Substitutions in a minibinder against an AbaSI family restriction endonuclease

The starting design was a helical minibinder of 93 residues that the model could not place with any certainty on its target, an AbaSI family restriction endonuclease from Morganellaceae (the sequence may cover only one domain).

Starting design: SAFQDLLEDIAEILKVIERFSEEEGLDQEERIILLKFAKKLFKKYRKRYRSGASPEEVEEERKRLRERFRKKIERIRAKKEERREEREKRRKR

Target: MSKDDYILRALSKISHKRWEHYIINRIFHRLNDPDLEFVCQQCIRKEGHSGKIYLADLLFPQLKLYLEIDEAHHDSDEAKMADGIRRLDIMEATGFIEKRIPANNTTLDKINHLVDEFILLVRDRKAQQEVK

A model of the two together, with the target as the first chain:
Amino acid sequence: MSKDDYILRALSKISHKRWEHYIINRIFHRLNDPDLEFVCQQCIRKEGHSGKIYLADLLFPQLKLYLEIDEAHHDSDEAKMADGIRRLDIMEATGFIEKRIPANNTTLDKINHLVDEFILLVRDRKAQQEVK
Amino acid sequence: SAFQDLLEDIAEILKVIERFSEEEGLDQEERIILLKFAKKLFKKYRKRYRSGASPEEVEEERKRLRERFRKKIERIRAKKEERREEREKRRKR
């Protein structure tokens, strides 16, 4: 059994067998920072009267930053277009910087590397926010 | 394809916004203004593309929109420089 198979099997109790819970838990525990606020699955309302709502995977309001864990494979031009509009709508509504971790057709080693890079980014942005 | 070119333009514009924001230290309000402008340009381009415009017309529209985006970036950069110079004058008093 490969390490990737073991991880996916261990996550099988999560209804969608997705990397998202693993990634968020790794970020949460490795940051280990009680002064840093972050929110999972935050509703972001599109500006205007459309009433459209997006769910952002992980937000850091203090850092004006959010993370999207991209498990979707955008197979059609229309799906890619919809993803592009979603990104613009969320960024327009929040003004936040978007970071993405691709989690489609990936391995544990790749995920851990990308998560560790993201953690360094978070620490860096927090340090810059504290410098006045 | 022309549709794929549009998708690549979106990704490129978002990368430029991120890089420019970091380079110039844009605050949240300044980022939102730039993102609203980019979204407006993208919607205009999409409308043109979906209306069945010829490949030449679509390419001309792409060039116009990219130039407008570049000018907007330069205008924001100029404003940031003016504010920076004004702050320097006040601190020297």

All structures were predicted, and each outcome came from comparing computed interfaces rather than from measurement. Substitutions always refer to the binder, and each mutant was built on the best design so far, called the reference.

K39R made a better predicted binder than the starting design and became the reference. The binder now took up a defined position, with R39 in its second helix lying against target L88 and E92 and forming salt bridges to D89 and E92. Lysine carries the same charge, so the gain probably came from arginine's longer reach and broad guanidinium group, which can engage two carboxylates together.

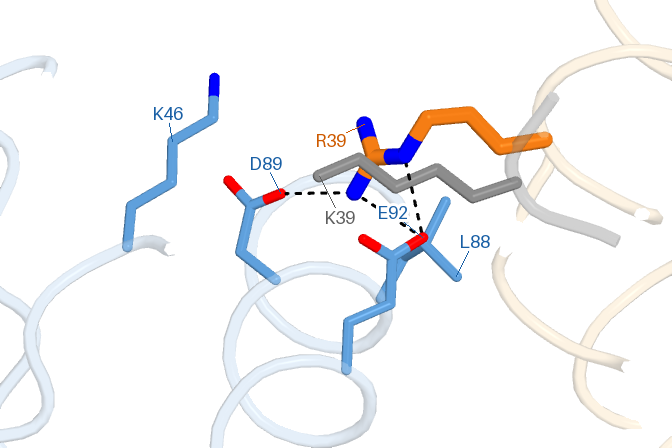
K39R beside target K46, L88, D89 and E92, with the old side chain gray, the new one orange and target residues blue. The close-ups each come from a single predicted structure, whose polar contacts are dashed; the text counts only contacts that most of the models share.

With E18N/F42I the modelled interface improved again, and both substitutions were kept. In the first helix, E18 had formed a salt bridge to target K99, whereas N18 rested on target I97 and E98 and hydrogen-bonded to the E98 backbone. Binder E22 also gained contact with target I97 and a salt bridge to R125. In the second helix, F42 had lain on target M81, while I42 only grazed L88. The new contacts suggest a better seated first helix, although neither substitution was tested alone.

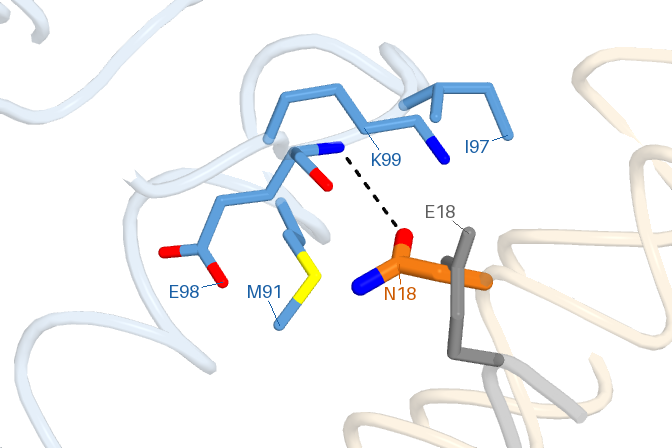
E18N with target M91, I97, E98 and K99.

R31Y scored below the reference and was dropped. R31, in the second helix, had hydrogen-bonded to the backbone of both G95 and F96 in a target loop. Tyrosine lay against target G95, F96 and I97 but kept only the bond to F96, and binder E22 left I97. A single hydroxyl seems a poor replacement for arginine's several donors next to exposed backbone.

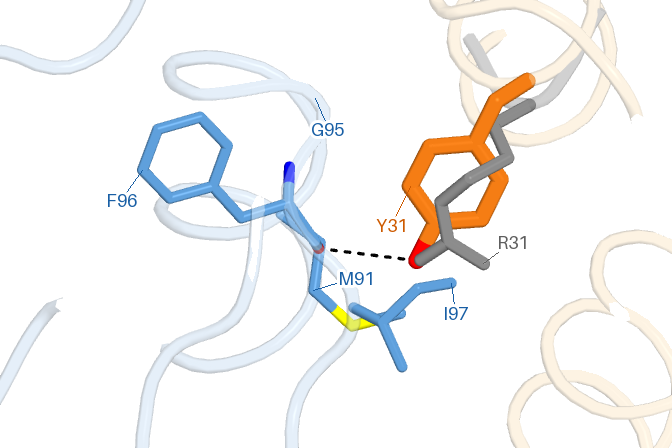
R31Y with target M91, G95, F96 and I97.

L14M/E22K, both in the first helix, weakened the modelled interaction. M14 kept leucine's contacts with target R87 and M91 and added L88. K22, however, lost the glutamate's contact with target I97 and its salt bridges to K99 and R125. Reversing a charge that faced two basic residues plausibly cost more than was gained from a new salt bridge between binder K36 and target E47, though the methionine may have contributed.

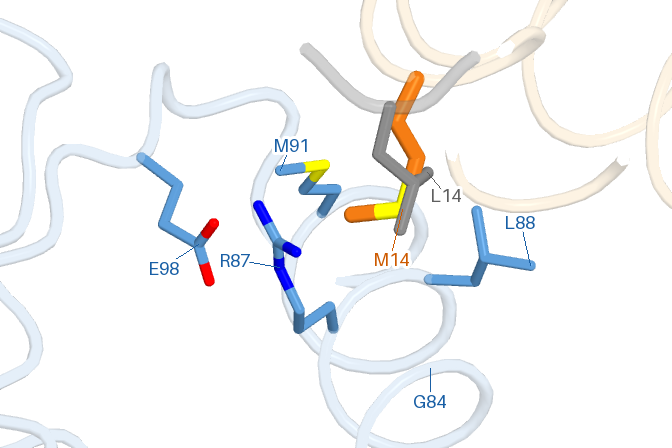
L14M with target G84, R87, L88, M91 and E98.

E22M/R39Y was far less likely to bind, by the model, and had no reliable placement. Both substitutions removed charges that had paired with the target, E22 with K99 and R125, and R39 with D89 and E92. Neutral side chains cannot make those salt bridges, but this mutant could not show which loss mattered more.

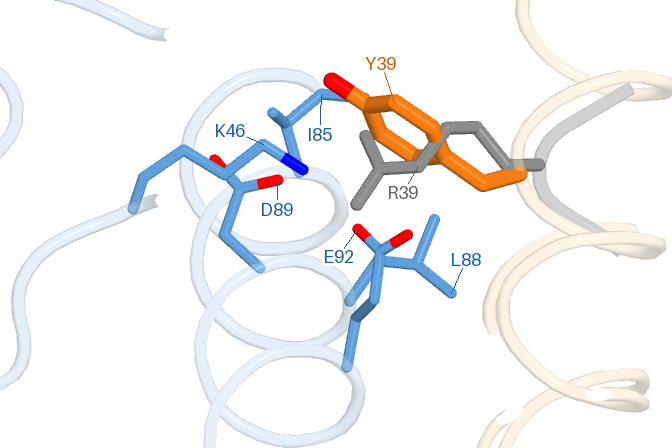
R39Y with target K46, I85, L88, D89 and E92.

The modelled interface also deteriorated sharply with L14V/R39E, and the binder's position became uncertain. Valine is shorter than the leucine that had reached target R87 and M91, and less suited to a helix. Glutamate put a negative charge where R39 had met target D89 and E92, so repulsion probably added to any loss of packing.

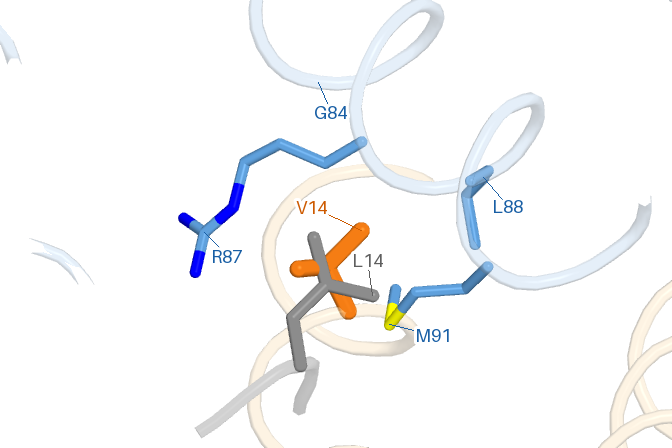
L14V with target G84, R87, L88 and M91.

S21D alone gave a much poorer predicted binder. S21, in the first helix, had only brushed target I97, yet with aspartate the model found no dependable binding arrangement. So light a contact does not explain the size of the effect. One possibility is that a carboxylate was poorly tolerated close to the hydrophobic I97 and next to the binder's own E22.

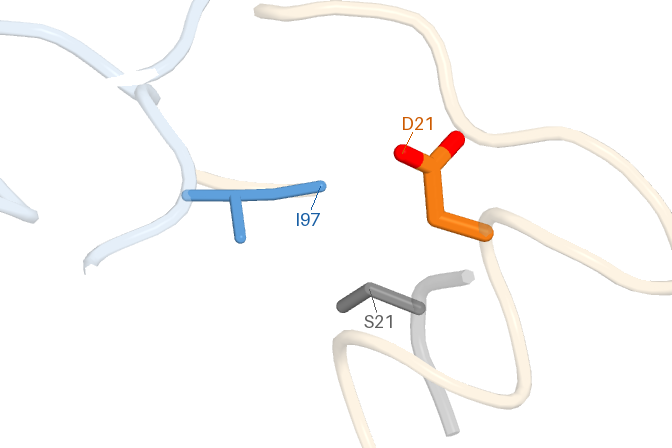
S21D beside target I97.

R39Y, this time by itself, scored far below the reference. Arginine had lain on target L88 and bridged D89 and E92, despite the nearby positive charge of target K46; with tyrosine there was no settled pose. An aromatic ring might cover a leucine but cannot balance two acids. This substitution was enough to produce a collapse like that of E22M/R39Y, leaving the effect of E22M unknown.

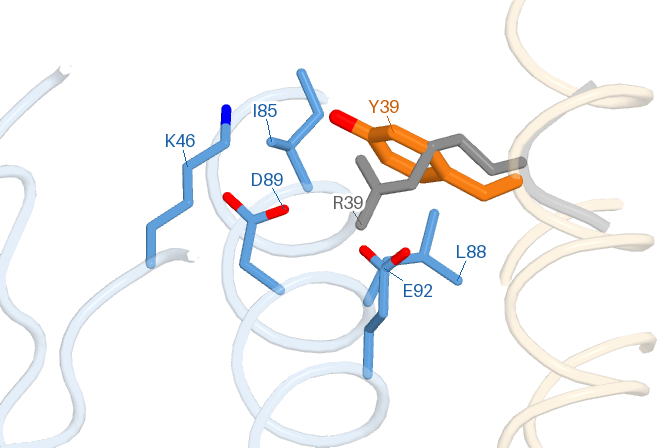
R39Y among target K46, I85, L88, D89 and E92.

K15D/I73A strengthened the modelled interaction and became the new reference. K15, in the first helix, had made no lasting contact, whereas D15 formed a salt bridge with target R87, although it also lay near the acidic E98. Position 73, in the third helix, had no stable partner on the target as either residue. The new charge pair is the likelier explanation, but an indirect effect of I73A was not excluded.

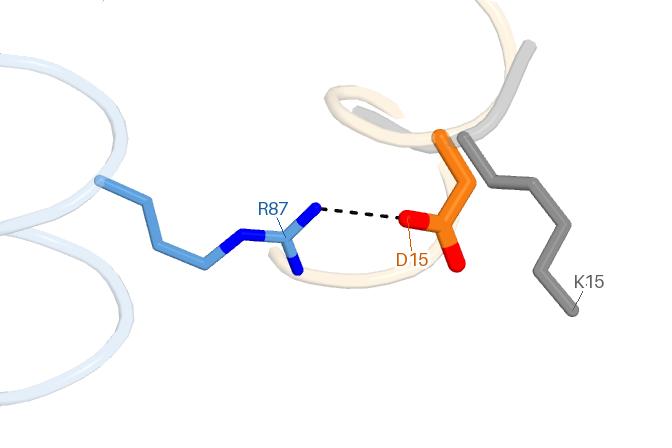
K15D beside target R87.

L14M/L35M was a poorer predicted binder and was not kept. Each methionine touched the same target residues as the leucine it replaced: R87, L88 and M91 from position 14, and L88, M91 and E92 from position 35 in the second helix. Binder I32 gained contact with target T94, while binder R31 lost its bond to the F96 backbone. These small shifts explain little, though compact leucines may fit this hydrophobic patch better than flexible methionines.

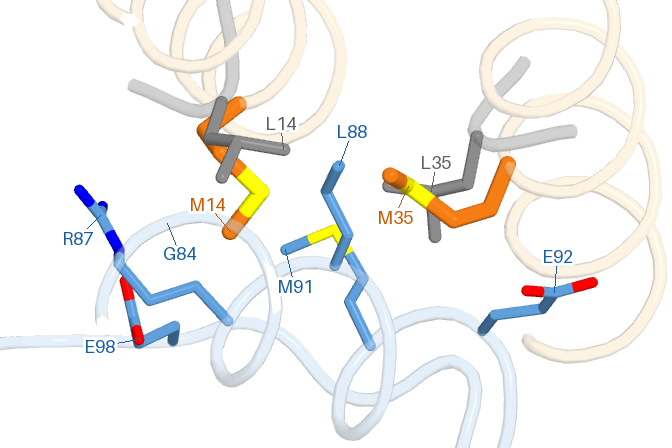
L14M and L35M with target R87, L88, M91 and E92.

With Q4N/L14F, predicted binding fell steeply and the binder could no longer be placed reliably. Q4, near the start of the first helix, had made only glancing contact with target D77, while L14 had sat against R87, L88 and M91. A rigid ring crowding that central site seems the more likely cause, although the two changes were not separated.

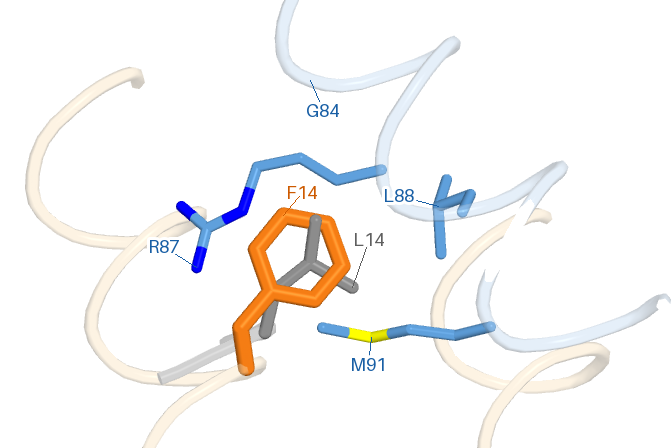
L14F with target G84, R87, L88 and M91.

L14W/R31M likewise scored far below the reference and lacked a trustworthy pose. Tryptophan put a still larger ring where leucine had met target R87, L88 and M91, and the methionine side chain could not supply R31's hydrogen bonds to the target backbone at G95 and F96. Crowding, lost bonds or both may have been responsible.

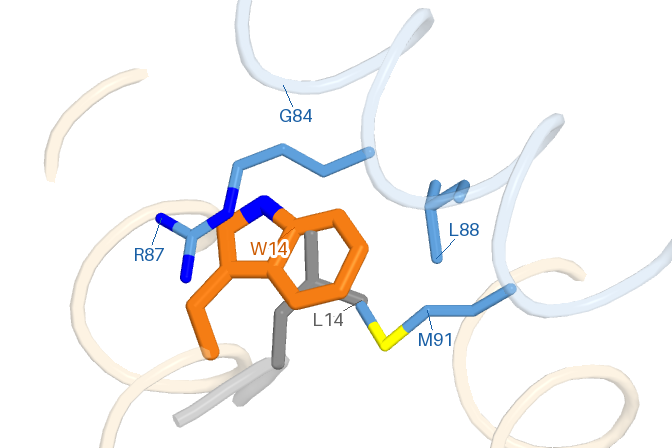
L14W with target G84, R87, L88 and M91.

The model judged L7N/R39V much less likely to bind and gave it no clear position. L7, in the first helix, had lain across target D77, K80 and M81, and asparagine offers much less nonpolar surface for such packing. Valine removed the charge that paired with target D89 and E92. Given the result for R39Y, that loss may have been sufficient, so little could be concluded about L7N.

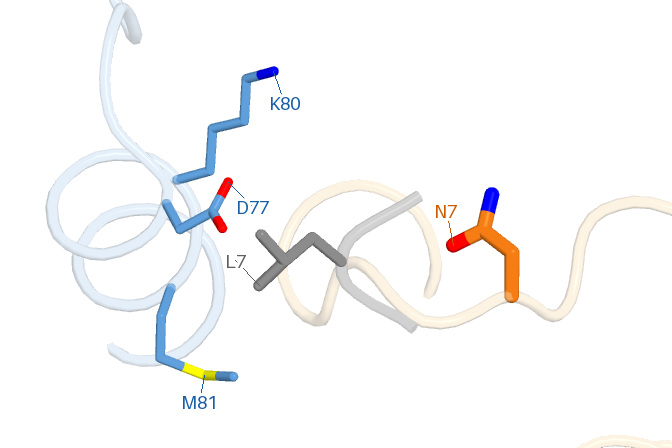
L7N laid onto the earlier design's pose, with target D77, K80 and M81.

F3W/R31S made the modelled interface deteriorate. At the start of the first helix, W3 touched target D77 and M81 just as F3 had. S31, in contrast, scarcely reached target G95, giving up arginine's backbone bonds to G95 and F96 and its contact with I97; binder E22 also came off I97. Serine was probably too short for the loop, consistent with the earlier loss from R31Y.

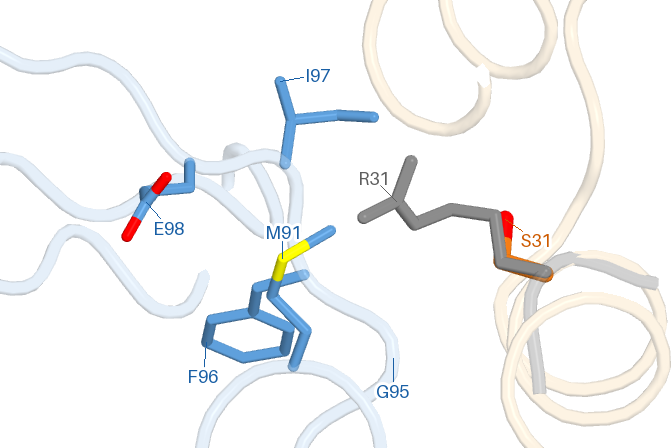
R31S with target M91, G95, F96, I97 and E98.

E8D/I32K/Y45F was a far better predicted binder, and all three substitutions were carried forward. Two previously unengaged positions found partners: D8 in the first helix formed a salt bridge with target K80, and F45 in the second settled on target M81. K32, also in the second helix, gave up isoleucine's contact with target G95. Elsewhere, binder N18 reached target M91, binder I42 reached M81, and binder Q28 moved its hydrogen bond from the backbone of target T94 to that of G95. Binder F3 and I10 left target D77 and M81, respectively. The added charge pair and hydrophobic cover for M81 may together explain the gain, but no single substitution could be credited.

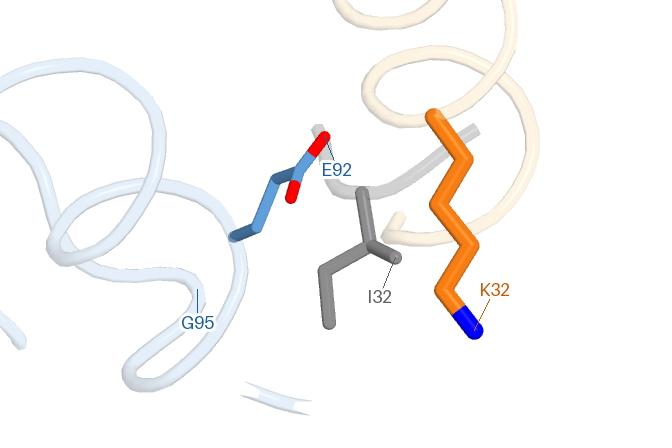
I32K with target E92 and G95.

L7A/I76V/R77K scored about level with the reference, which was retained. A7 still touched target K80 and M81 but no longer D77, and binder positions 76 and 77, in the third helix, remained without regular target contacts. Binder F3 picked up target D77, and binder L6 and I10 met M81, while binder I17 and N18 left target M91 and Q28 lost its bond to G95. Neighbouring side chains apparently made up for the smaller alanine.

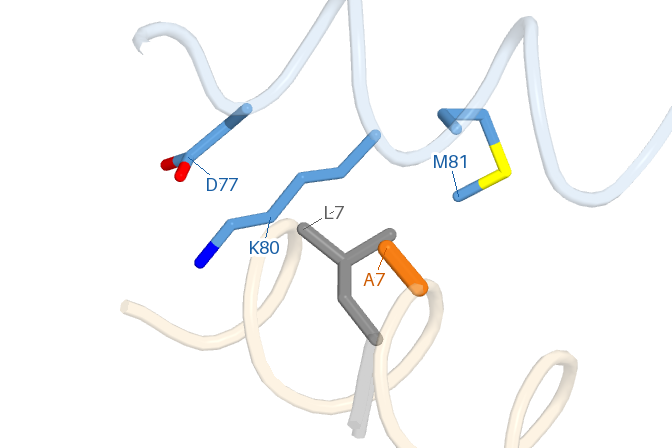
L7A with target D77, K80 and M81.

The modelled interaction got weaker with Q4R/L7A. In the reference, Q4 hydrogen-bonded to target D77 and K80. R4 formed a salt bridge with D77 and a bond to the target D75 backbone, but brought its positive charge close to K80. A7 again lost D77. Binder S1 and F3 gained contacts at this end, while binder Q28 and R31 lost bonds to target G95 and F96, and I42 left target M81. Since L7A had been tolerated in the previous mutant, R4 or the combination was the probable cause.

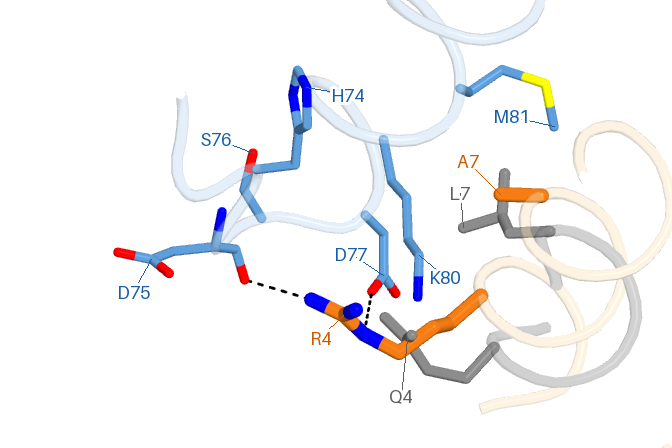
Q4R and L7A with target D75, D77, K80 and M81.

G25Q/L35A was a much poorer predicted binder. G25, in a binder loop, had no persistent contact, and Q25 only skimmed target Q128. A35 still met target M91 and E92 but lost leucine's contact with L88. Binder F3 and I10 gained packing, yet binder D8 lost its salt bridge to target K80 and binder I17 left M91. A gap in the hydrophobic centre is a plausible cause, though replacing a flexible loop glycine may also have mattered.

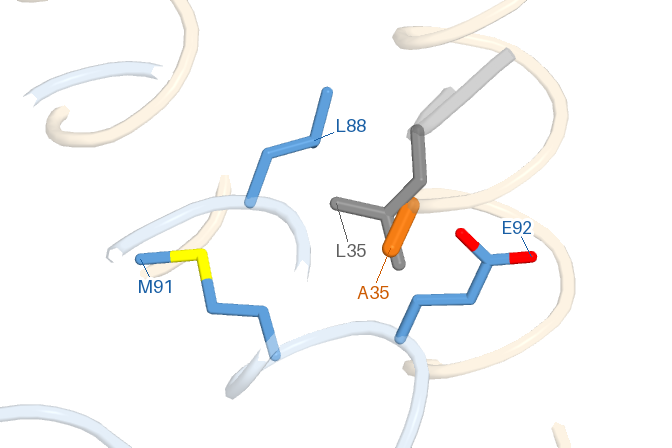
L35A with target L88, M91 and E92.

The best design overall was the reference established by E8D/I32K/Y45F. It carried E8D/K15D/E18N/I32K/K39R/F42I/Y45F/I73A, scored far above the starting design and had a confidently predicted interface formed by its first two helices.

Final design: SAFQDLLDDIAEILDVINRFSEEEGLDQEERKILLKFARKLIKKFRKRYRSGASPEEVEEERKRLRERFRKKAERIRAKKEERREEREKRRKR

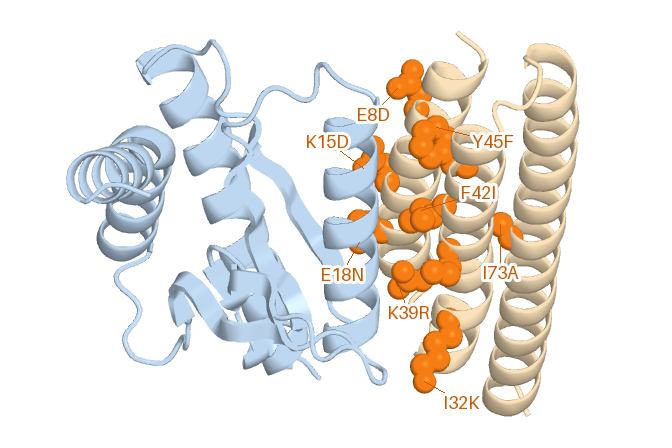
The whole final complex, with the target pale blue, the binder pale orange and side chains that differ from the start as orange spheres.

Taken together, the predictions favored a hydrophobic centre bordered by matched charges. Leucines at binder positions 14 and 35 covered target L88 and M91, while L7, I42 and F45 surrounded target M81, with alanine apparently tolerable at 7. The clearest preferences, each supported by single substitutions, were arginine at 39 for target D89 and E92 and arginine at 31 for the target backbone around F96. The favored design also had acids at 8, 15 and 22, facing target K80, R87 and the K99 and R125 pair, respectively, and neutral amides at 4, 18 and 28 for hydrogen bonds. The predictions disfavored replacing either arginine or putting aspartate in place of S21. On the less direct evidence of combined substitutions, they also argued against positive charge at 4 or 22 and against larger, smaller or more flexible replacements for the two central leucines.